How does a small protein grip a surface that mixes oily and charged groups? This site on a Knr4/Smi1-like domain-containing protein from Cystobacterineae sets aromatic rings beside acidic side chains and polar loops, so a binder must bury the rings without stranding the charges.

Target: MLDGLDCRAMAAITNIATQIRQHWLERHLNVQPVAMKELVDAWRSLPGVLPEEYEAFLRIAGLPTDEDAQGFRFWLPGELRATADVLRDAGYGCNATEASVIFVDYFQQSWWYALWVSGPWKGYVSLVLGTKSGNDPRFPLGSLEEFLLAYIKDDEEFLCRGMPKKGEER

Starting minibinder: PKELTLTIENAEGETKTFRVPKSTLKTRSDAAASVKTILQEAEEFDPEGNDMAGLFKFAKELMEVADAQ

Structure prediction before any mutation:
Amino acid sequence: MLDGLDCRAMAAITNIATQIRQHWLERHLNVQPVAMKELVDAWRSLPGVLPEEYEAFLRIAGLPTDEDAQGFRFWLPGELRATADVLRDAGYGCNATEASVIFVDYFQQSWWYALWVSGPWKGYVSLVLGTKSGNDPRFPLGSLEEFLLAYIKDDEEFLCRGMPKKGEER
Amino acid sequence: PKELTLTIENAEGETKTFRVPKSTLKTRSDAAASVKTILQEAEEFDPEGNDMAGLFKFAKELMEVADAQ
Repeated sequence: MLDGLDCRAMAAITNIATQIRQHWLERHLNVQPVAMKELVDAWRSLPGVLPEEYEAFLRIAGLPTDEDAQGFRFWLPGELRATADVLRDAGYGCNATEASVIFVDYFQQSWWYALWVSGPWKGYVSLVLGTKSGNDPRFPLGSLEEFLLAYIKDDEEFLCRGMPKKGEER
Repeated sequence: PKELTLTIENAEGETKTFRVPKSTLKTRSDAAASVKTILQEAEEFDPEGNDMAGLFKFAKELMEVADAQ
């Protein structure tokens, strides 16, 4: 099960990472290679194990140094932080029992996207809001590759799905 | 128009309109501060609401105005 998912997930990440690199270059972003040593070193202070799909994404695509024209900013390895730490610094609590890592913010940290690194949602991305109802990122939007695909397509419905209202979880 | 507006509706059908004067949008940081304030006020007005699509679109409009300065 996981081995088969890992193989398809890695193939999907390789394809989308290539598309994202091209997406950034076409938009004239300053895309820099990511040193895997820096990523591994940064992850020593982060929860969970460095996800293979995330490492592959960064290795293939690199990262822009600045936010893009739409307001998304992918965090450099030295900027990565556990979600609980980001929310605490912004003045909010975090109720999640599993660990996730913020790797993207929107519009100068108006909200964030977190990659789960433990628990049943490992490898999935959640929207994180700095509000009472939105400071618990337990409801994922989708997998890392689904998130990245939605990002280059500017799929607003996918990218901005909020926490479900009472009754909508079902 | 001299201001940008976003109107949201709660479960009772009541509406609230957020107004951001274009003159206050000198930088992206100004626009982002407006978005953060609106997030807090929207949660208070409609705690069961999830109109993130409206806010996402509004943030783009604020960003475009700020970038034009």

Nothing here is measured in a lab: both structures and outcomes come from computer predictions.

Binder helix 1 runs past the target's F107 toward T131, while helix 2 covers Y106, W111 and C160. Residues mentioned up to 63 are the binder's, and those from 67 onward are the target's. Each variant is compared with the baseline, the best design so far.

## Variant 1

Problem: After G49N/A53Q, how well does this binder bind?

Solution: Better, by prediction, making this the baseline. A53 only grazes the target's C160, whereas the longer Q53 reaches E157. N49 adds little directly, but neighboring N50 gains M163. Either swap could be responsible.

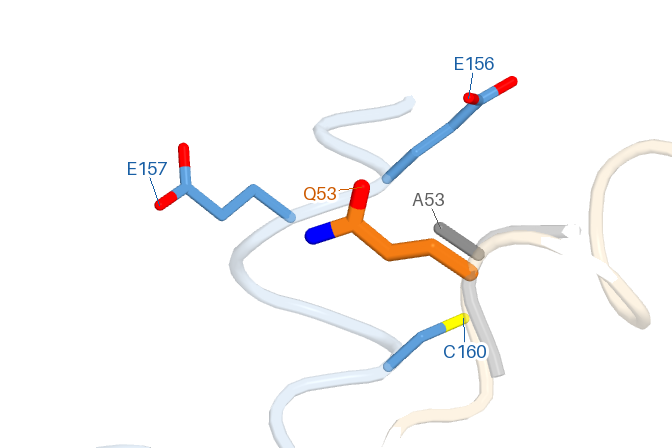
A53Q near E156, E157 and C160, with the old side chain gray, the new orange and target residues blue. Dashes in these pictures mark polar contacts in a single prediction; some don't hold up in repeat predictions, and the text doesn't count them.

## Variant 2

Problem: Does R28Y/N50H/L55V/A59L push affinity up or down?

Solution: Far down, as modelled. In the baseline, R28 pairs with the target's E67, N50 hydrogen-bonds to M163's backbone, and L55 and A59 rest on aromatic rings. The variant finds no reliable placement, leaving the cause unclear.

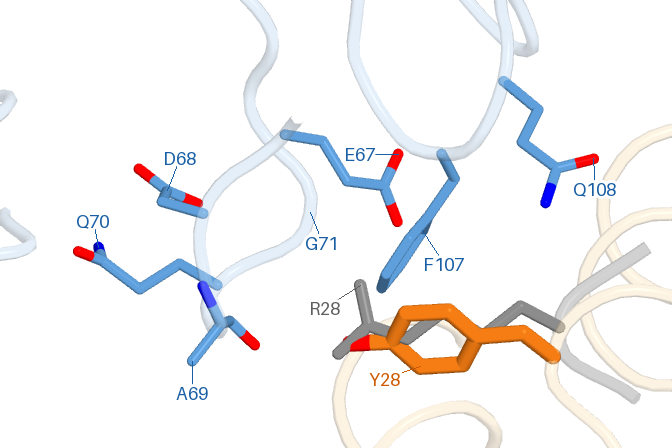
R28Y near E67, A69 and F107.

## Variant 3

Problem: Good or bad for binding: L39D/E43Q/E48R/Q53Y?

Solution: Very bad, the prediction says. The binder shifts, with D39, Q43 and R48 meeting the target's R170, and Y53 leaving E157 for C160 and K165. These contacts apparently cannot replace the old arrangement, including E43's hydrogen bonds to K132 and S133.

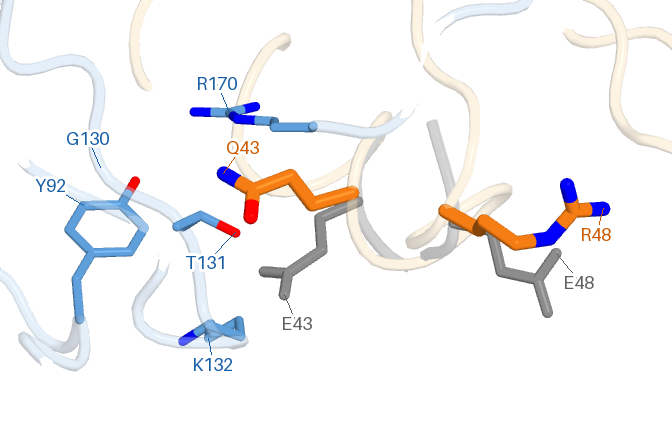
E43Q/E48R near T131, K132 and R170, with the old binder laid onto the new pose.

## Variant 4

Problem: How well does the binder do with V35M/M63L?

Solution: Probably about as well as before, so the baseline stays. Both positions remain greasy and keep touching the target's F107, which may explain the tolerance, although L63 loses G71.

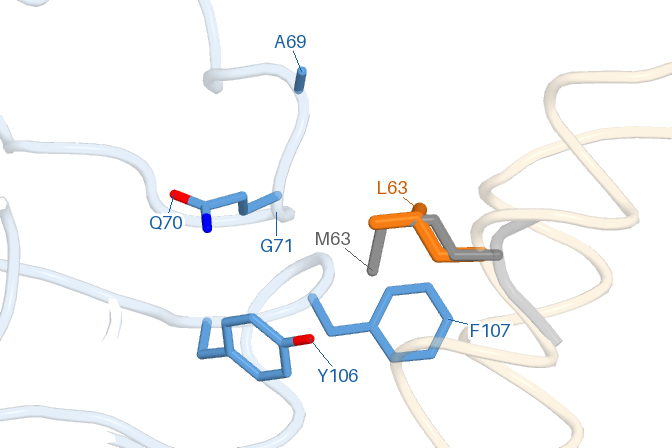
M63L near Q70, G71 and F107.

## Variant 5

Problem: Which way does R28Q/E43R move affinity?

Solution: Sharply down, by prediction. Neutral Q28 loses the salt bridge to the target's E67. R43 reverses a charge and trades the T131–S133 loop for Y92, S110 and L129. With both ends of helix 1 altered, the binder shifts.

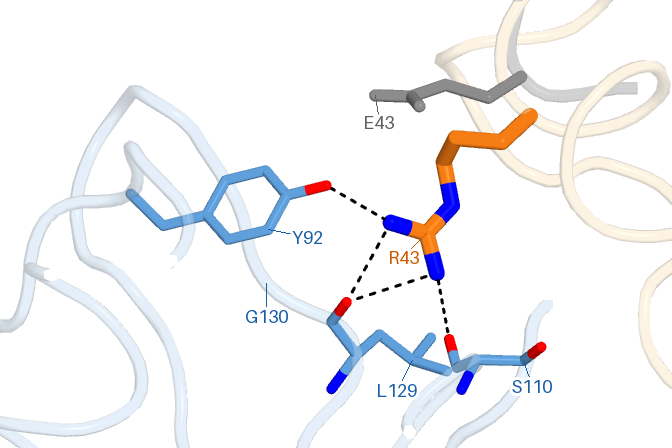
E43R near Y92, S110 and L129, with the old binder laid onto the new pose.

## Variant 6

Problem: Is N50G/Q53L good or bad for binding?

Solution: Neither, as computed, and the baseline holds. G50 gives up the target's R138, G162 and M163, while L53 packs on E156 instead of E157. Either N50's contacts matter little or leucine compensates.

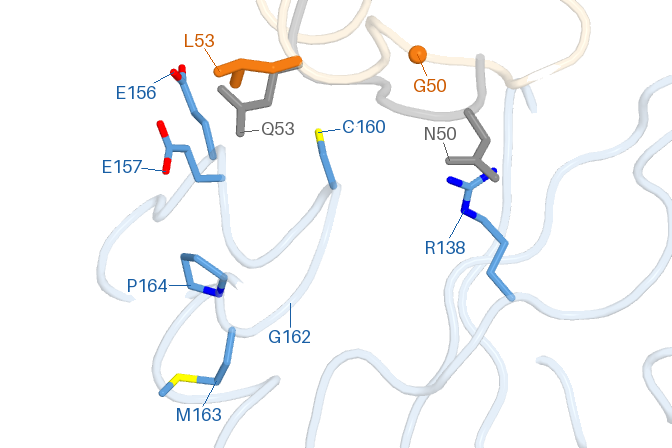
Q53L/N50G near R138, E156, E157 and M163.

## Variant 7

Problem: After E43S/F56Y, how well does the binder hold on?

Solution: Probably better, and both swaps carry forward. Y56 keeps phenylalanine's packing against the target's F72, Y106 and W111 while adding a hydrogen bond to D154. Little S43 still reaches T131 and S133. The hydroxyl on Y56 suits an oily pocket with an acidic rim, but its contribution isn't isolated.

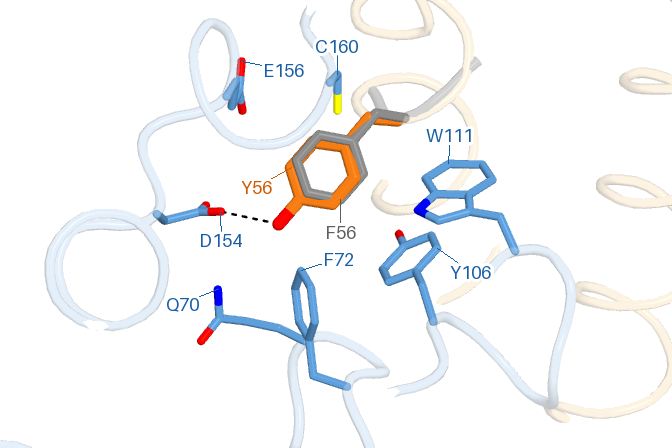
F56Y near F72, Y106, W111 and D154.

## Variant 8

Problem: Does E48Q/D51F/M52I/Q53L raise or lower affinity?

Solution: It raises predicted affinity and becomes the baseline. I52 keeps methionine's packing on the target's W111, L129 and C160, though a backbone hydrogen bond goes. L53 trades E157 for C160, and N49 gains L129. Q48 and F51 make little contact, but shedding two negative charges may help near an acidic surface.

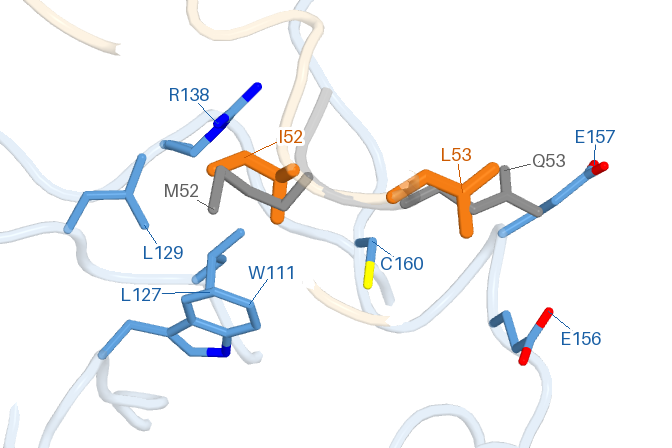
M52I/Q53L near W111, L129, E156 and C160.

## Variant 9

Problem: Good or bad for binding: R28T/A31W?

Solution: Very bad, as modelled. T28 exchanges the target's E67 and A69 for hydrogen bonds to Q108. W31 touches F107, just as alanine does, so its bulk brings no new partner and may crowd that ring.

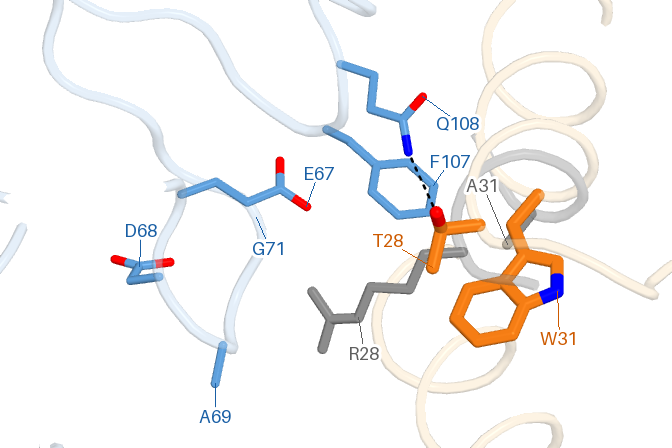
R28T/A31W near E67, F107 and Q108.

## Variant 10

Problem: How well does A31R/I52F/L53F/A59R bind?

Solution: Probably far less well. The phenylalanines add the target's L127 and E157, and R31 retains F107. But R59 loses F107 while hydrogen-bonding to Y106, and L55 and Y56 lose aromatic partners. Bulky, charged replacements for alanine plausibly disrupt close packing.

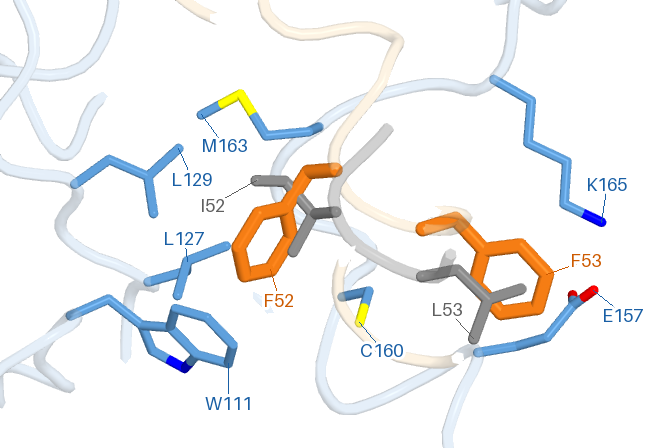
I52F/L53F near W111, L127, E157 and C160.

## Variant 11

Problem: Does affinity go up or down with R28K/L55M/A59L/M63I?

Solution: Down, by prediction. K28 keeps the salt bridge to the target's E67 but loses A69 and F107. M55 stays on W111, which L59 now also reaches, while I63 loses Q70 and Y106. Extra bulk at 59 may unsettle its neighbors.

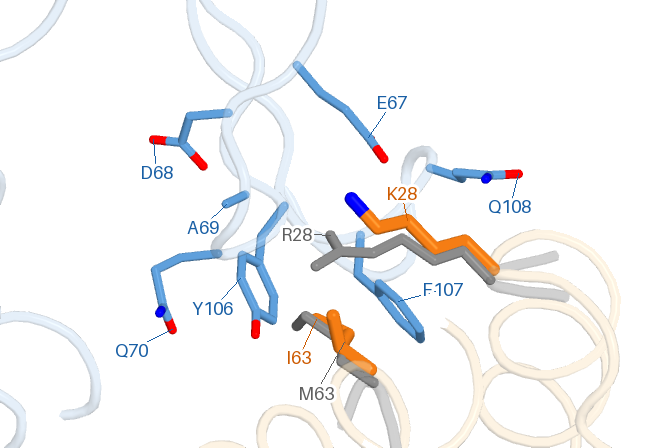
R28K/M63I near E67, Q70, Y106 and F107.

## Variant 12

Problem: Does I52M/L53V/Y56F/M63R help or hurt binding?

Solution: Neither, it is predicted, so the baseline stays. M52 and V53 preserve the earlier packing. F56 loses the hydrogen bond to the target's D154, while R63 gains bonds to the backbone of A69 and Q70, possibly offsetting it.

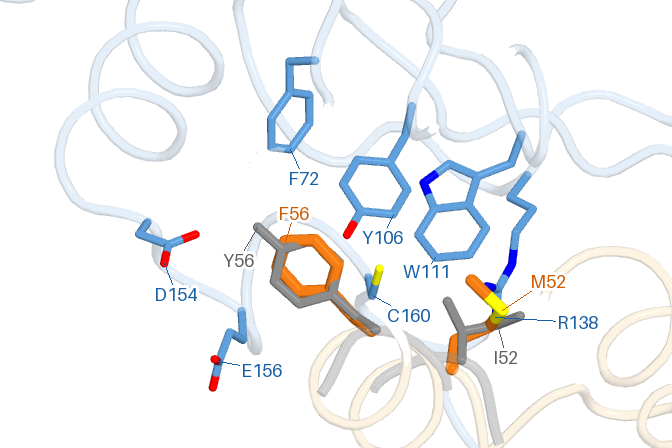
Y56F/I52M near F72, W111, D154 and C160.

## Variant 13

Problem: After A31Q/E44A/L53W/Y56V, how well does the binder bind?

Solution: Probably much less well. V56 no longer reaches the target's F72, Y106 or D154, and A44 drops the salt bridge to K132. Q31 still touches F107, and W53 hydrogen-bonds to E156 but leaves C160. An underfilled aromatic pocket is one likely cause.

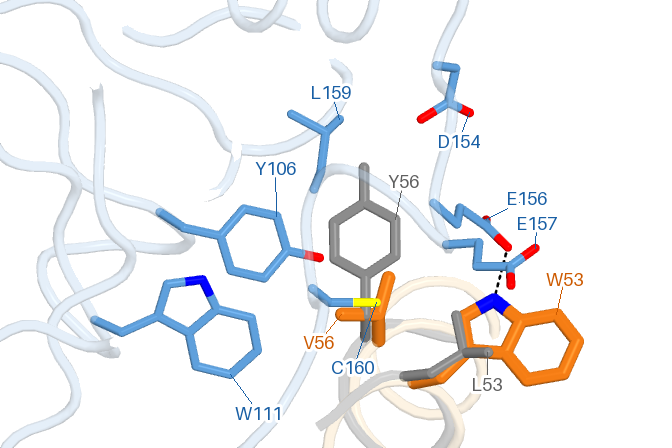
Y56V/L53W near Y106, W111, D154 and E156.

## Variant 14

Problem: Where does E44D/L53A/L55Q/A59I push affinity?

Solution: Down, as computed. The shorter D44 and A53 lose the target's K132 and E156, respectively, and polar Q55 leaves W111. I59 picks up that ring, apparently without making up the losses.

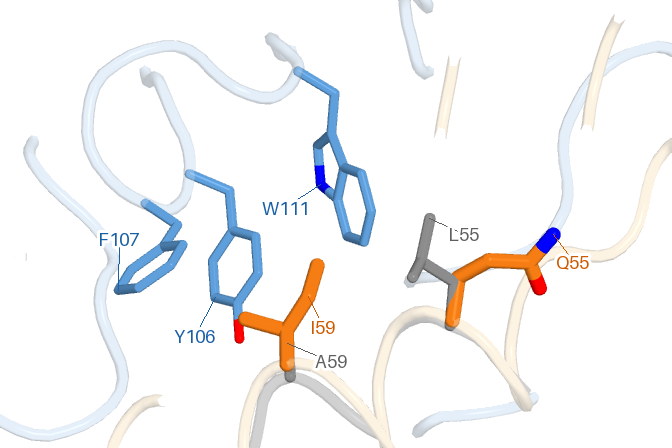
A59I/L55Q near Y106, F107 and W111.

## Variant 15

Problem: Good or bad for binding: E41K/P47S/L53A/Y56E?

Solution: Very bad, by prediction, and no dependable bound structure emerges. E41 and P47 have no lasting target contacts to lose, and A53 trims a packing side chain. Suspicion falls on E56, which would put a negative charge among rings and beside the target's D154 and E156.

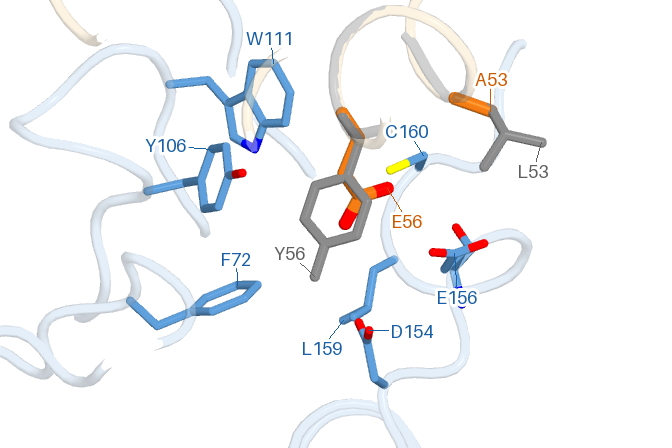
Y56E/L53A near W111, D154 and E156, with the variant laid onto the earlier design's pose.

## Variant 16

Problem: How well does the binder fare with R28M/N49W?

Solution: Probably about as well as before, leaving the baseline in place. M28 keeps the target's F107 but loses E67 and A69, while W49 adds L127 to its contact with L129. The salt bridge at 28 therefore looks dispensable, at least alongside this extra packing.

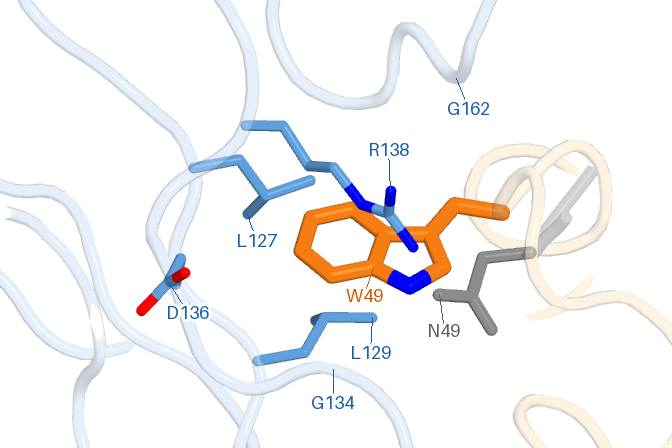
N49W near L127, L129 and R138.

## What this target wants

The best design is variant 8, predicted to bind far better than the start. It carries E43S/E48Q/G49N/D51F/M52I/A53L/F56Y.

Its sequence: PKELTLTIENAEGETKTFRVPKSTLKTRSDAAASVKTILQEASEFDPQNNFILGLYKFAKELMEVADAQ

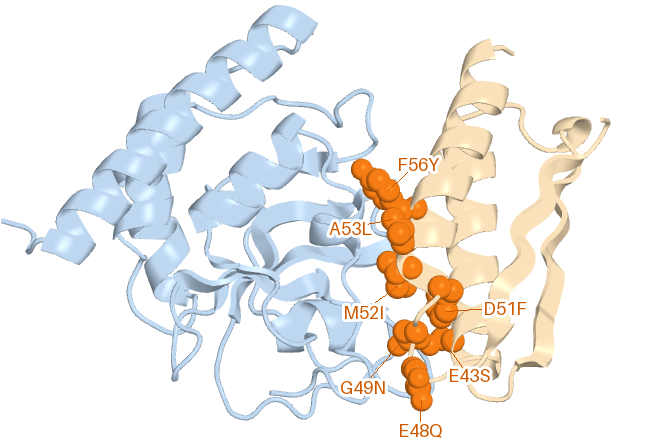
The whole final complex, with the target pale blue, the binder pale orange and side chains that differ from the start as orange spheres.

The predictions favor an aromatic ring at binder position 56, tyrosine or phenylalanine, against the target's F72, Y106 and W111. Around it they favor medium-sized greasy side chains at 52 and 53, leucine at 55, and alanine at 31 and 59. V35 and M63 help cover F107, with some freedom to vary.

At the polar edges, the favored design pairs binder K57 and K60 with the acidic D154/E156 rim and E44 with K132, while Q40 and S43 meet the loop around T131. Position 28 seems to suit a long side chain, either arginine reaching E67 or methionine resting on F107.

The predictions argue against enlarging 31 or 59, replacing the ring at 56 with something small or acidic, and changes that dislodge helix 1. Because every variant combines swaps, each of these preferences remains an inference.